The target is bacterial adenylate kinase.

Target sequence: MSQRLIIFLGPPGAGKGTQAERYTKYKLLAHISTGVMLRNHVENKTQLGVIAKEILDRGDLVPDNLVISMLQERLNEEDASNGAILDGFPRTIPQAQSLDGLGGKFEIVAVVVFEVDQEVLIQRMIDRGRSDDNENTIEQRFEVYKKETDPLINLYKDKNLIYLNGDGEEEEIFNELRKKLDPFTE

Starting binder: NPEKDLLEKDEELIADPSKENLKKFEDALHAFEMDVIAEKEKGSPLARAFWQAFFIFEEILDQFEKKLQ

Here is the predicted structure of the unmutated complex.
């Protein structure tokens, strides 16, 4: 009855997006990235995309309720009928509360928390080769992530929390992800 | 205005997904990040919202980098 949702939480550089992409292909789930979803609506000039573009053109930030409306439309698409991984939303308590406002049509069946040692994260992001990445800016991103996301972990303590060691190689992380998440996605 | 520049570079990247436009978007995102850090250091109530916008656009950059590698 309820459509199954899985939330991926992790700092930038944790490999969250790569693992979400691999796992959703493996289980035929939708990979829902907030940035991709927003950009697709704007590019395709959908009703919601026109609204978002007008907001962005004024120099305003896209409100959470518009993102939730886009998510509702995305979840009604055929490839989301088996369930979805939410990658990048929610990131804050207000966003999680907006997601709860969707009601009983959707059920969060698992929350995957990517744990990455800060030194490993810094090295990965520097090795990624963006010219302006440096240790200080990466540390700032990590600090913000922890401040905003640690309360979400507590909010979701009664949902099947899965802690994933994100320090390893991509294939090893994926094998651990499958072992831990497969019971909730059969 | 780094925020407006970022939005313009995002539109240019959508219209023409090239390595050149990706680099322009990357540079605009970095400039935006510097403004967000400055707002956080000032204790601005807007810093939280700006960080969330940064993370959204950082995800966009990451996905385009994977497509264009």
């Amino acid at each position: 009855m309820s459509q199954r949702l899985i939330i991926f939480l992790g700092p930038p550089g944790a490999g969250k997006g790569t693992q979400a992409e691999r796992y959703t292909k493996y289980k035929l789930l939708a990979h829902i990235s907030t940035g991709v979803m927003l950009r697709n609506h704007v590019e395709n000039k959908t009703q919601l995309g026109v609204i978002a573009k007008e907001i962005l053109d004024r120099g305003d930030l896209v409100p959470d309720n518009l993102v939730i409306s886009m998510l509702q439309e995305r979840l009604n698409e055929e490839d989301a009928s088996n369930g979805a991984i939410l990658d990048g939303f929610p990131r804050t308590i207000p966003q999680a509360q907006s997601l709860d406002g969707l009601g009983g049509k959707f059920e969060i069946v698992a929350v995957v928390v990517f744990e990455v040692d800060q030194e490993v994260l810094i090295q990965r992001m520097i090795d990624r080769g963006r010219s302006d990445d440096n240790e200080n800016t990466i540390e700032q991103r990590f600090e913000v992530y922890k401040k905003e996301t640690d309360p979400l972990i507590n909010l979701y303590k009664d949902k099947n929390l899965i802690y994933l060691n994100g320090d390893g190689e991509e294939e090893e992380i994926f094998n651990e992800l499958r072992k831990k998440l497969d019971p909730f996605t059969e | 205005n780094p925020e407006k520049d970022l939005l313009e570079k995002d539109e240019e990247l959508i219209a023409d997904p090239s390595k050149e436009n990706l680099k322009k978007f990357e540079d605009a995102l970095h400039a935006f990040e510097m403004d967000v850090i400055a707002e956080k250091e000032k204790g601005s109530p807007l810093a939280r919202a700006f960080w969330q916008a940064f993370f959204i656009f950082e995800e966009i950059l990451d996905q385009f980098e994977k497509k264009l590698q």

Every structure and outcome here is a computed prediction, and none has been checked by experiment.

The predicted binding outcome for E33S is a loss against the reference, meaning the best design so far, which for now is the starting binder. E33, on the binder's second helix, forms a salt bridge with target R141. With serine there, the binder cannot be placed on the target with confidence. Serine is short and uncharged, so losing the ion pair is the likely cost.

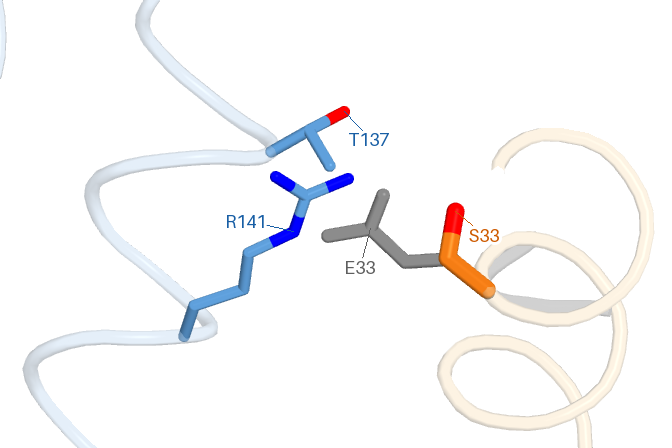
E33S beside target T137 and R141, with the old side chain in gray, the new one in orange and the target's residues in blue. The close-ups each come from a single predicted structure, whose polar contacts are dashed; the discussion ignores those that don't recur across predictions.

If E33K is made instead, the binder is expected to bind worse than the reference. Lysine offers the length that serine lacks, but it would put a positive charge where glutamate pairs with target R141, and again no reliable binding mode emerges. Taken together, the two candidates suggest that the negative charge is what matters here, and E33 stays.

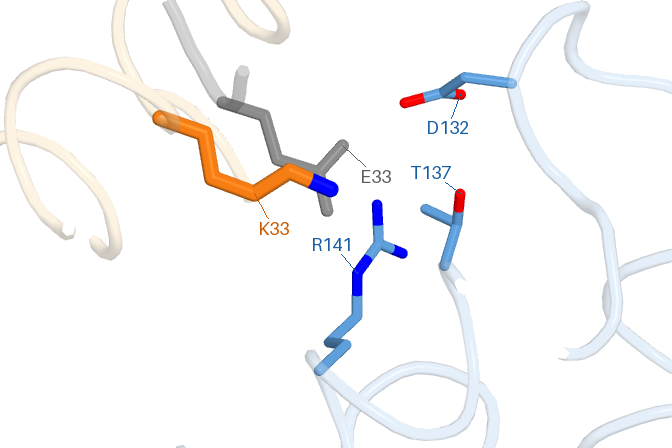
E33K with target D132, T137 and R141.

With W51E in place, the binder is predicted to underperform the reference. W51, on the binder's third helix, lies against target Q140, R141 and V144. A broad indole ring can cover both a valine and the hydrocarbon stems of polar side chains, whereas glutamate is smaller and costly to shield from water. The candidate's position on the target is uncertain, but lost packing is a reasonable explanation.

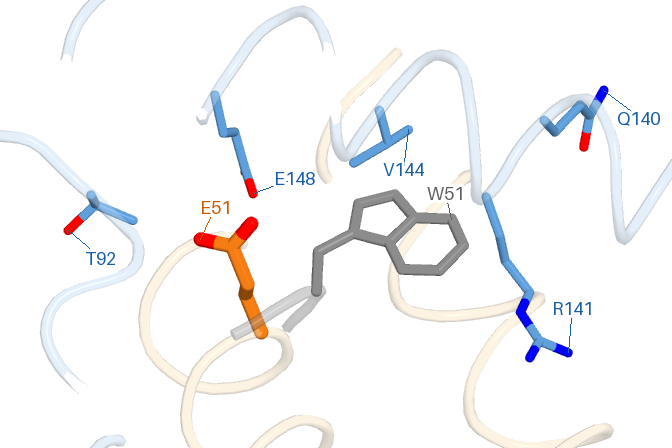
W51E among target T92, Q140, R141, V144 and E148.

With K67Y installed, the candidate is modelled as an equivalent binder to the reference. K67, near the end of the binder's third helix, sits close to another positive charge, target R39. Tyrosine removes that pairing but finds no consistent contact of its own. Relieving the repulsion is apparently not enough to make a difference, and the reference keeps its lysine.

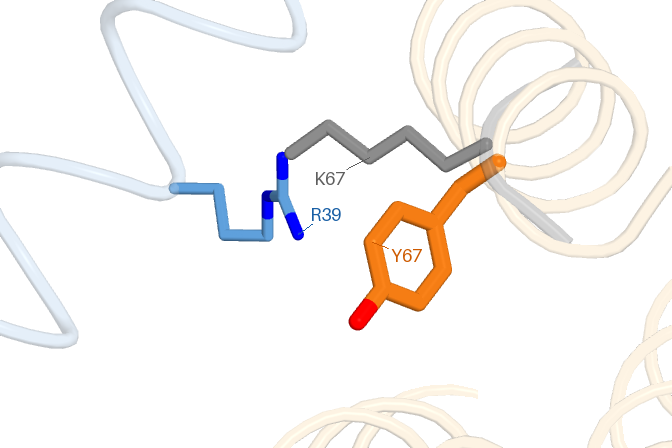
K67Y next to target R39.

I'd call A53I neutral for predicted binding. Binder A53, in the third helix, only grazes target L61, and the larger isoleucine does no more. Meanwhile, binder R48, F50 and I56 lose their packing against target P94, L61 and T34, respectively. Extra hydrophobic bulk seems to buy nothing when it fails to settle against its neighbour, and the replacement is not carried forward.

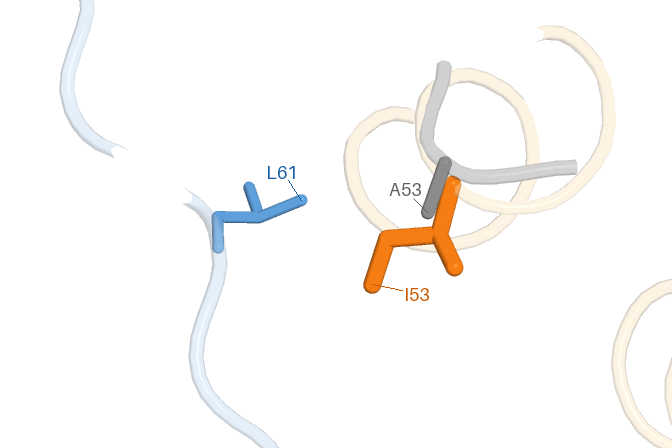
A53I next to target L61.

For E59W, the computed binding outcome relative to the reference is a loss. Binder E59, in the third helix, forms salt bridges with target K16 and R91, although it also lies near the acidic target D87. The tryptophan candidate yields no trustworthy complex. A large neutral ring cannot replace those ion pairs, and it is probably a poor fit for such a charged site.

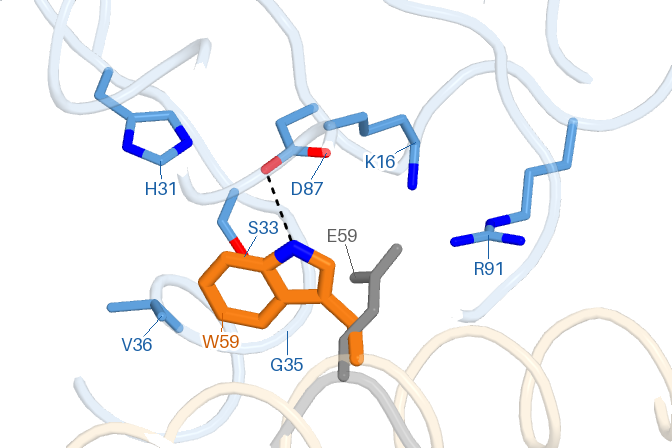
E59W among target residues including K16, S33, D87 and R91.

If R48Y is made, the binder is predicted to bind about as well as the reference. R48, early in the binder's third helix, rests against target T92, P94 and E148 and forms a salt bridge with that glutamate. Tyrosine instead lies against target V144 and K147 and hydrogen bonds to the lysine. This looks like an even trade of one set of contacts for another, so R48 remains.

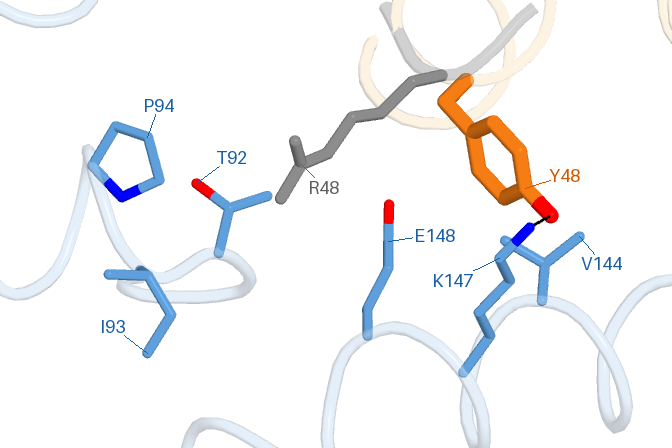
R48Y with target T92, P94, V144, K147 and E148.

With E59H in place, the modelled binder falls short of the reference. Histidine is smaller and more polar than tryptophan, yet it also lacks the negative charge that pairs glutamate with target K16 and R91, and this candidate has no dependable placement either. That points to the missing carboxylate as the shared problem, more than to bulk alone.

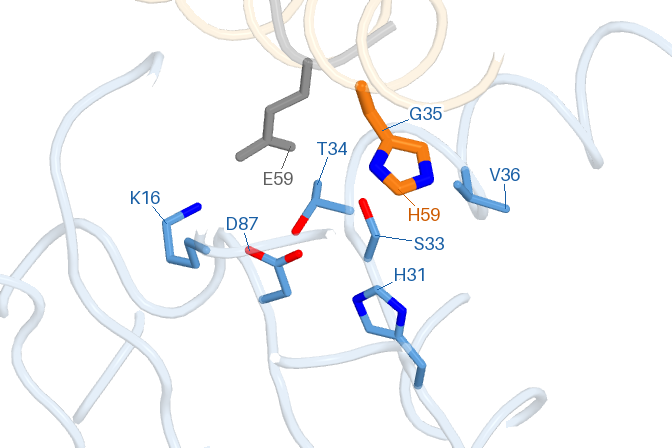
E59H among target residues including K16, H31, S33 and D87.

With H30E installed, the candidate is expected to be an inferior binder to the reference. H30, in the binder's second helix, rests against target D132. The new complex is too uncertain to read contacts from, but glutamate would bring a negative charge up to that aspartate, so repulsion is a plausible cause. The histidine is kept.

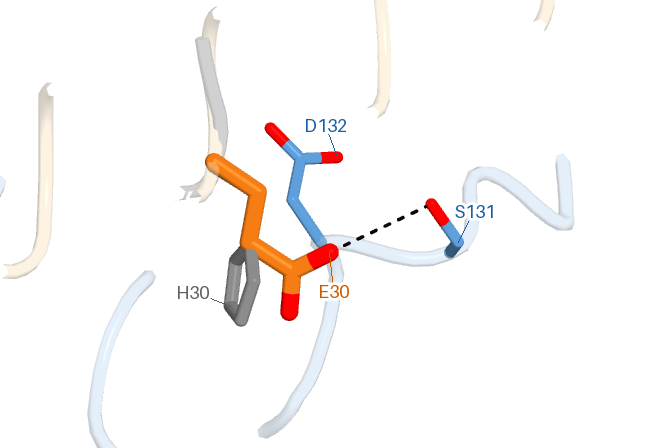
H30E beside target S131 and D132.

I'd call L7F a predicted winner for binding the target. Binder L7, in the first helix, touches target L56. Phenylalanine keeps that contact and also reaches target K53. Lysine has a long hydrocarbon stem beneath its charge, so together with leucine it offers a good surface for an aromatic ring, and the wider coverage probably explains the gain. The L7F candidate becomes the reference.

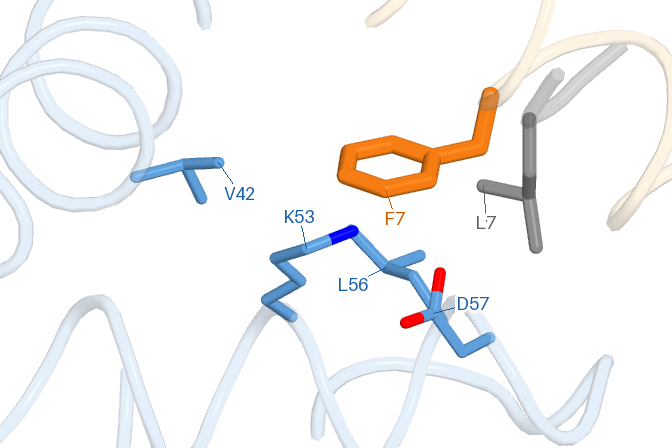
L7F with target V42, K53, L56 and D57.

The predicted binding outcome for L61I on the binder, compared with this new reference, is a large loss. The binder's L61, in the third helix, lies against target R130, and with isoleucine no credible bound arrangement is found. The two side chains are isomers, so shape is the likely issue: isoleucine branches closer to the backbone and is somewhat less comfortable in a helix. The contacts alone do not explain why the loss is so large.

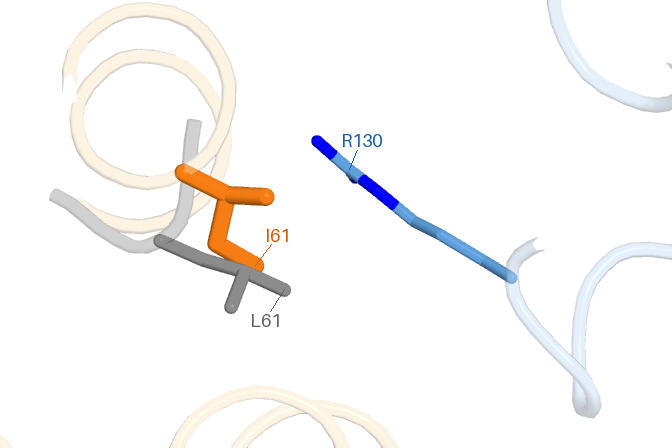
Binder L61I beside target R130.

If E65G is made, the binder is computed to bind worse than the reference. E65, a turn further along the binder's third helix, both leans on target R130 and forms a salt bridge with it. Glycine has no side chain for either job and tends to loosen helices. Either effect could contribute, though the candidate's placement is too doubtful to tell them apart.

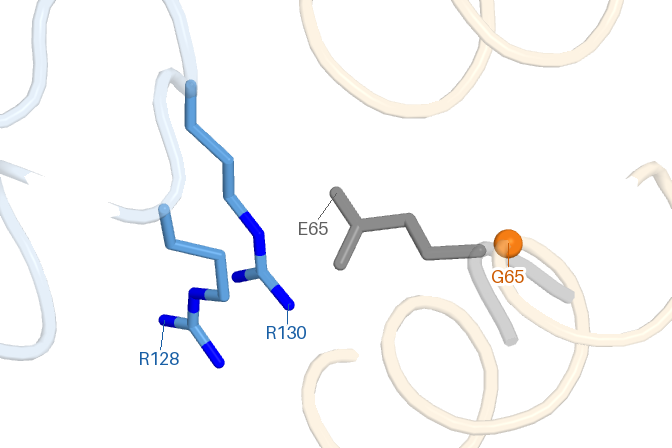
E65G laid onto the earlier design's pose, with target R128 and R130.

With E3I in place, the binder is predicted to outperform the reference. E3, at the start of the binder's first helix, touches target L61. Isoleucine spreads across more of that target loop, covering G59, D60 and L61, and binder N1 now also meets target G59. A nonpolar side chain plausibly suits this stretch of leucine and exposed backbone better than an acid does, especially with an aspartate in it. E3I joins L7F in the reference.

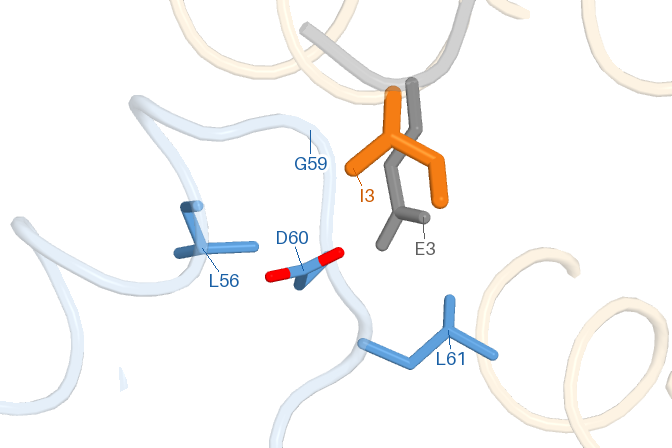
E3I with target L56, G59, D60 and L61.

With K4M installed, the candidate is predicted to be a far inferior binder to the reference. Binder K4, in the first helix, lies against target D57, and methionine does the same. The differences appear nearby, where binder I3 loses target D60 and L61, and binder N1 loses target G59. Lysine's positive charge near the aspartate may help hold this end of the helix in place, although no salt bridge is seen. K4 is retained.

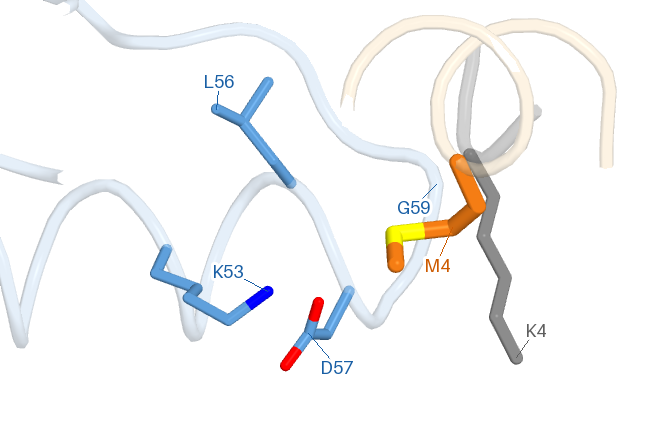
K4M with target K53, L56, D57 and G59.

I'd call E41S a loser for modelled binding. E41, in the binder's second helix, only brushes target Q140, and serine makes no lasting contact with the target. So small a change at the interface does not really account for the result. The reference keeps E41.

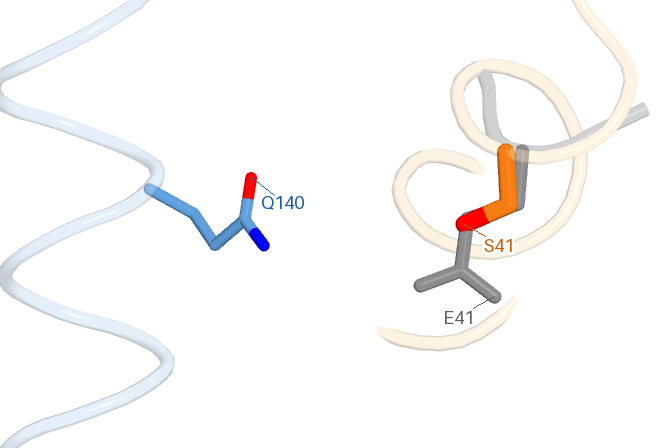
E41S next to target Q140.

For H30R, the expected binding outcome against the reference is a loss. Like histidine, arginine rests on target D132. It adds a hydrogen bond to the backbone of target S131, and binder D62 gains a salt bridge with target R130. However, the new arginine also sits close to target R141, and that repulsion may outweigh the additions. With both an acid and a base nearby on the target, a mostly neutral histidine seems to fit better than either glutamate or arginine.

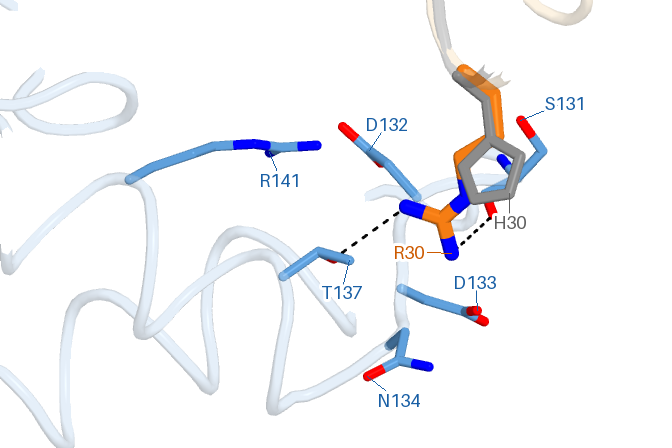
H30R among target residues including S131, D132 and R141.

If K67E is made, the binder is predicted to bind better than the reference. Reversing the charge turns the unfavorable pairing with target R39 into a salt bridge, and binder Q63 picks up packing against target V36. Tyrosine at this position also removes the positive charge but brings no benefit, which suggests that the gain comes from adding an attraction. K67E is carried forward with E3I and L7F.

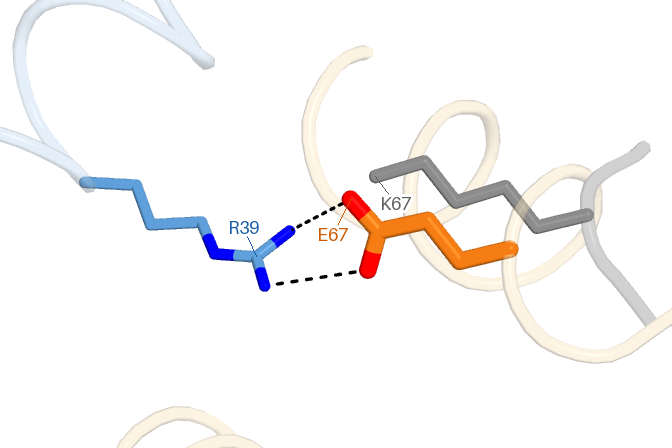
K67E next to target R39.

With A53N in place, the binder is predicted to outperform the reference by a wide margin. Where alanine scarcely reaches target L61, asparagine fits against target L61 and V62 and hydrogen bonds to the backbone of V62. Other contacts form around it: binder F32 meets target L61, binder I3 meets target L56, and binder N1 hydrogen bonds to the backbone of target G59. Isoleucine, tried on an earlier reference, gives no gain here, so the amide's hydrogen bond probably matters more than added size. Even a loop with hydrophobic side chains has polar backbone groups to offer. A53N is kept.

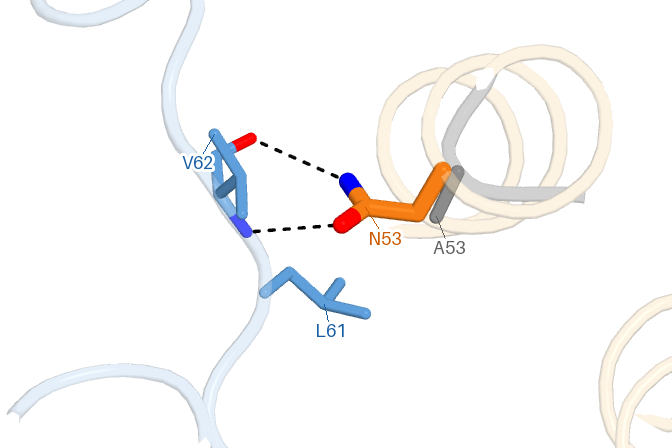
A53N beside target L61 and V62.

The best design of the series is E3I/L7F/A53N/K67E. It is predicted to bind far better than the starting binder, and its interface is modelled with confidence.

Final binder: NPIKDLFEKDEELIADPSKENLKKFEDALHAFEMDVIAEKEKGSPLARAFWQNFFIFEEILDQFEKELQ

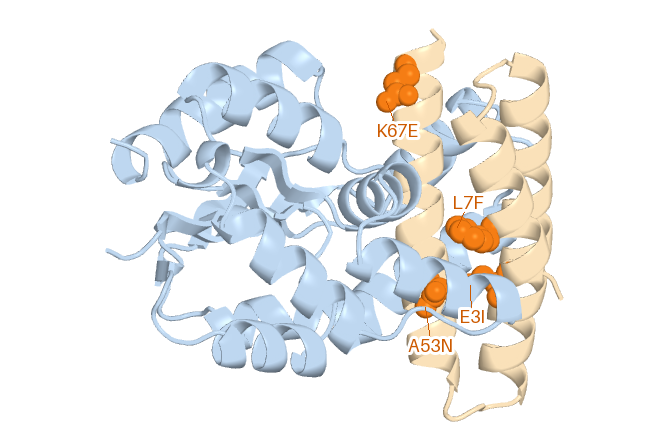
The whole final complex, with the target in pale blue, the binder in pale orange and the side chains that differ from the start as orange spheres.

Along the target's stretch from K53 to V62, the predictions favor close packing combined with backbone hydrogen bonding. On the binder, that means a nonpolar side chain such as isoleucine at position 3, an aromatic ring at 7 and asparagine at 53, with lysine retained at 4. Elsewhere, they favor a broad ring at binder position 51 to cover target Q140, R141 and V144, and leucine at binder position 61 against target R130.

Much of the remaining site is rich in arginine, and the predictions favor acids facing it: binder E33 for target R141, binder E59 for target R91, binder E65 for target R130 and binder E67 for target R39. Binder E58 and D62 also pair with target R128 and R130 in the final model, though no candidate tests them.

The changes the predictions warn against are stripping the acid from binder position 33, 59 or 65, putting glutamate or arginine at 30, trading the ring at 51 for an acid, and shortening E41 to serine. Replacements that look conservative also deserve caution, since L61I and K4M roughly preserve side-chain size yet give the largest predicted losses in binding.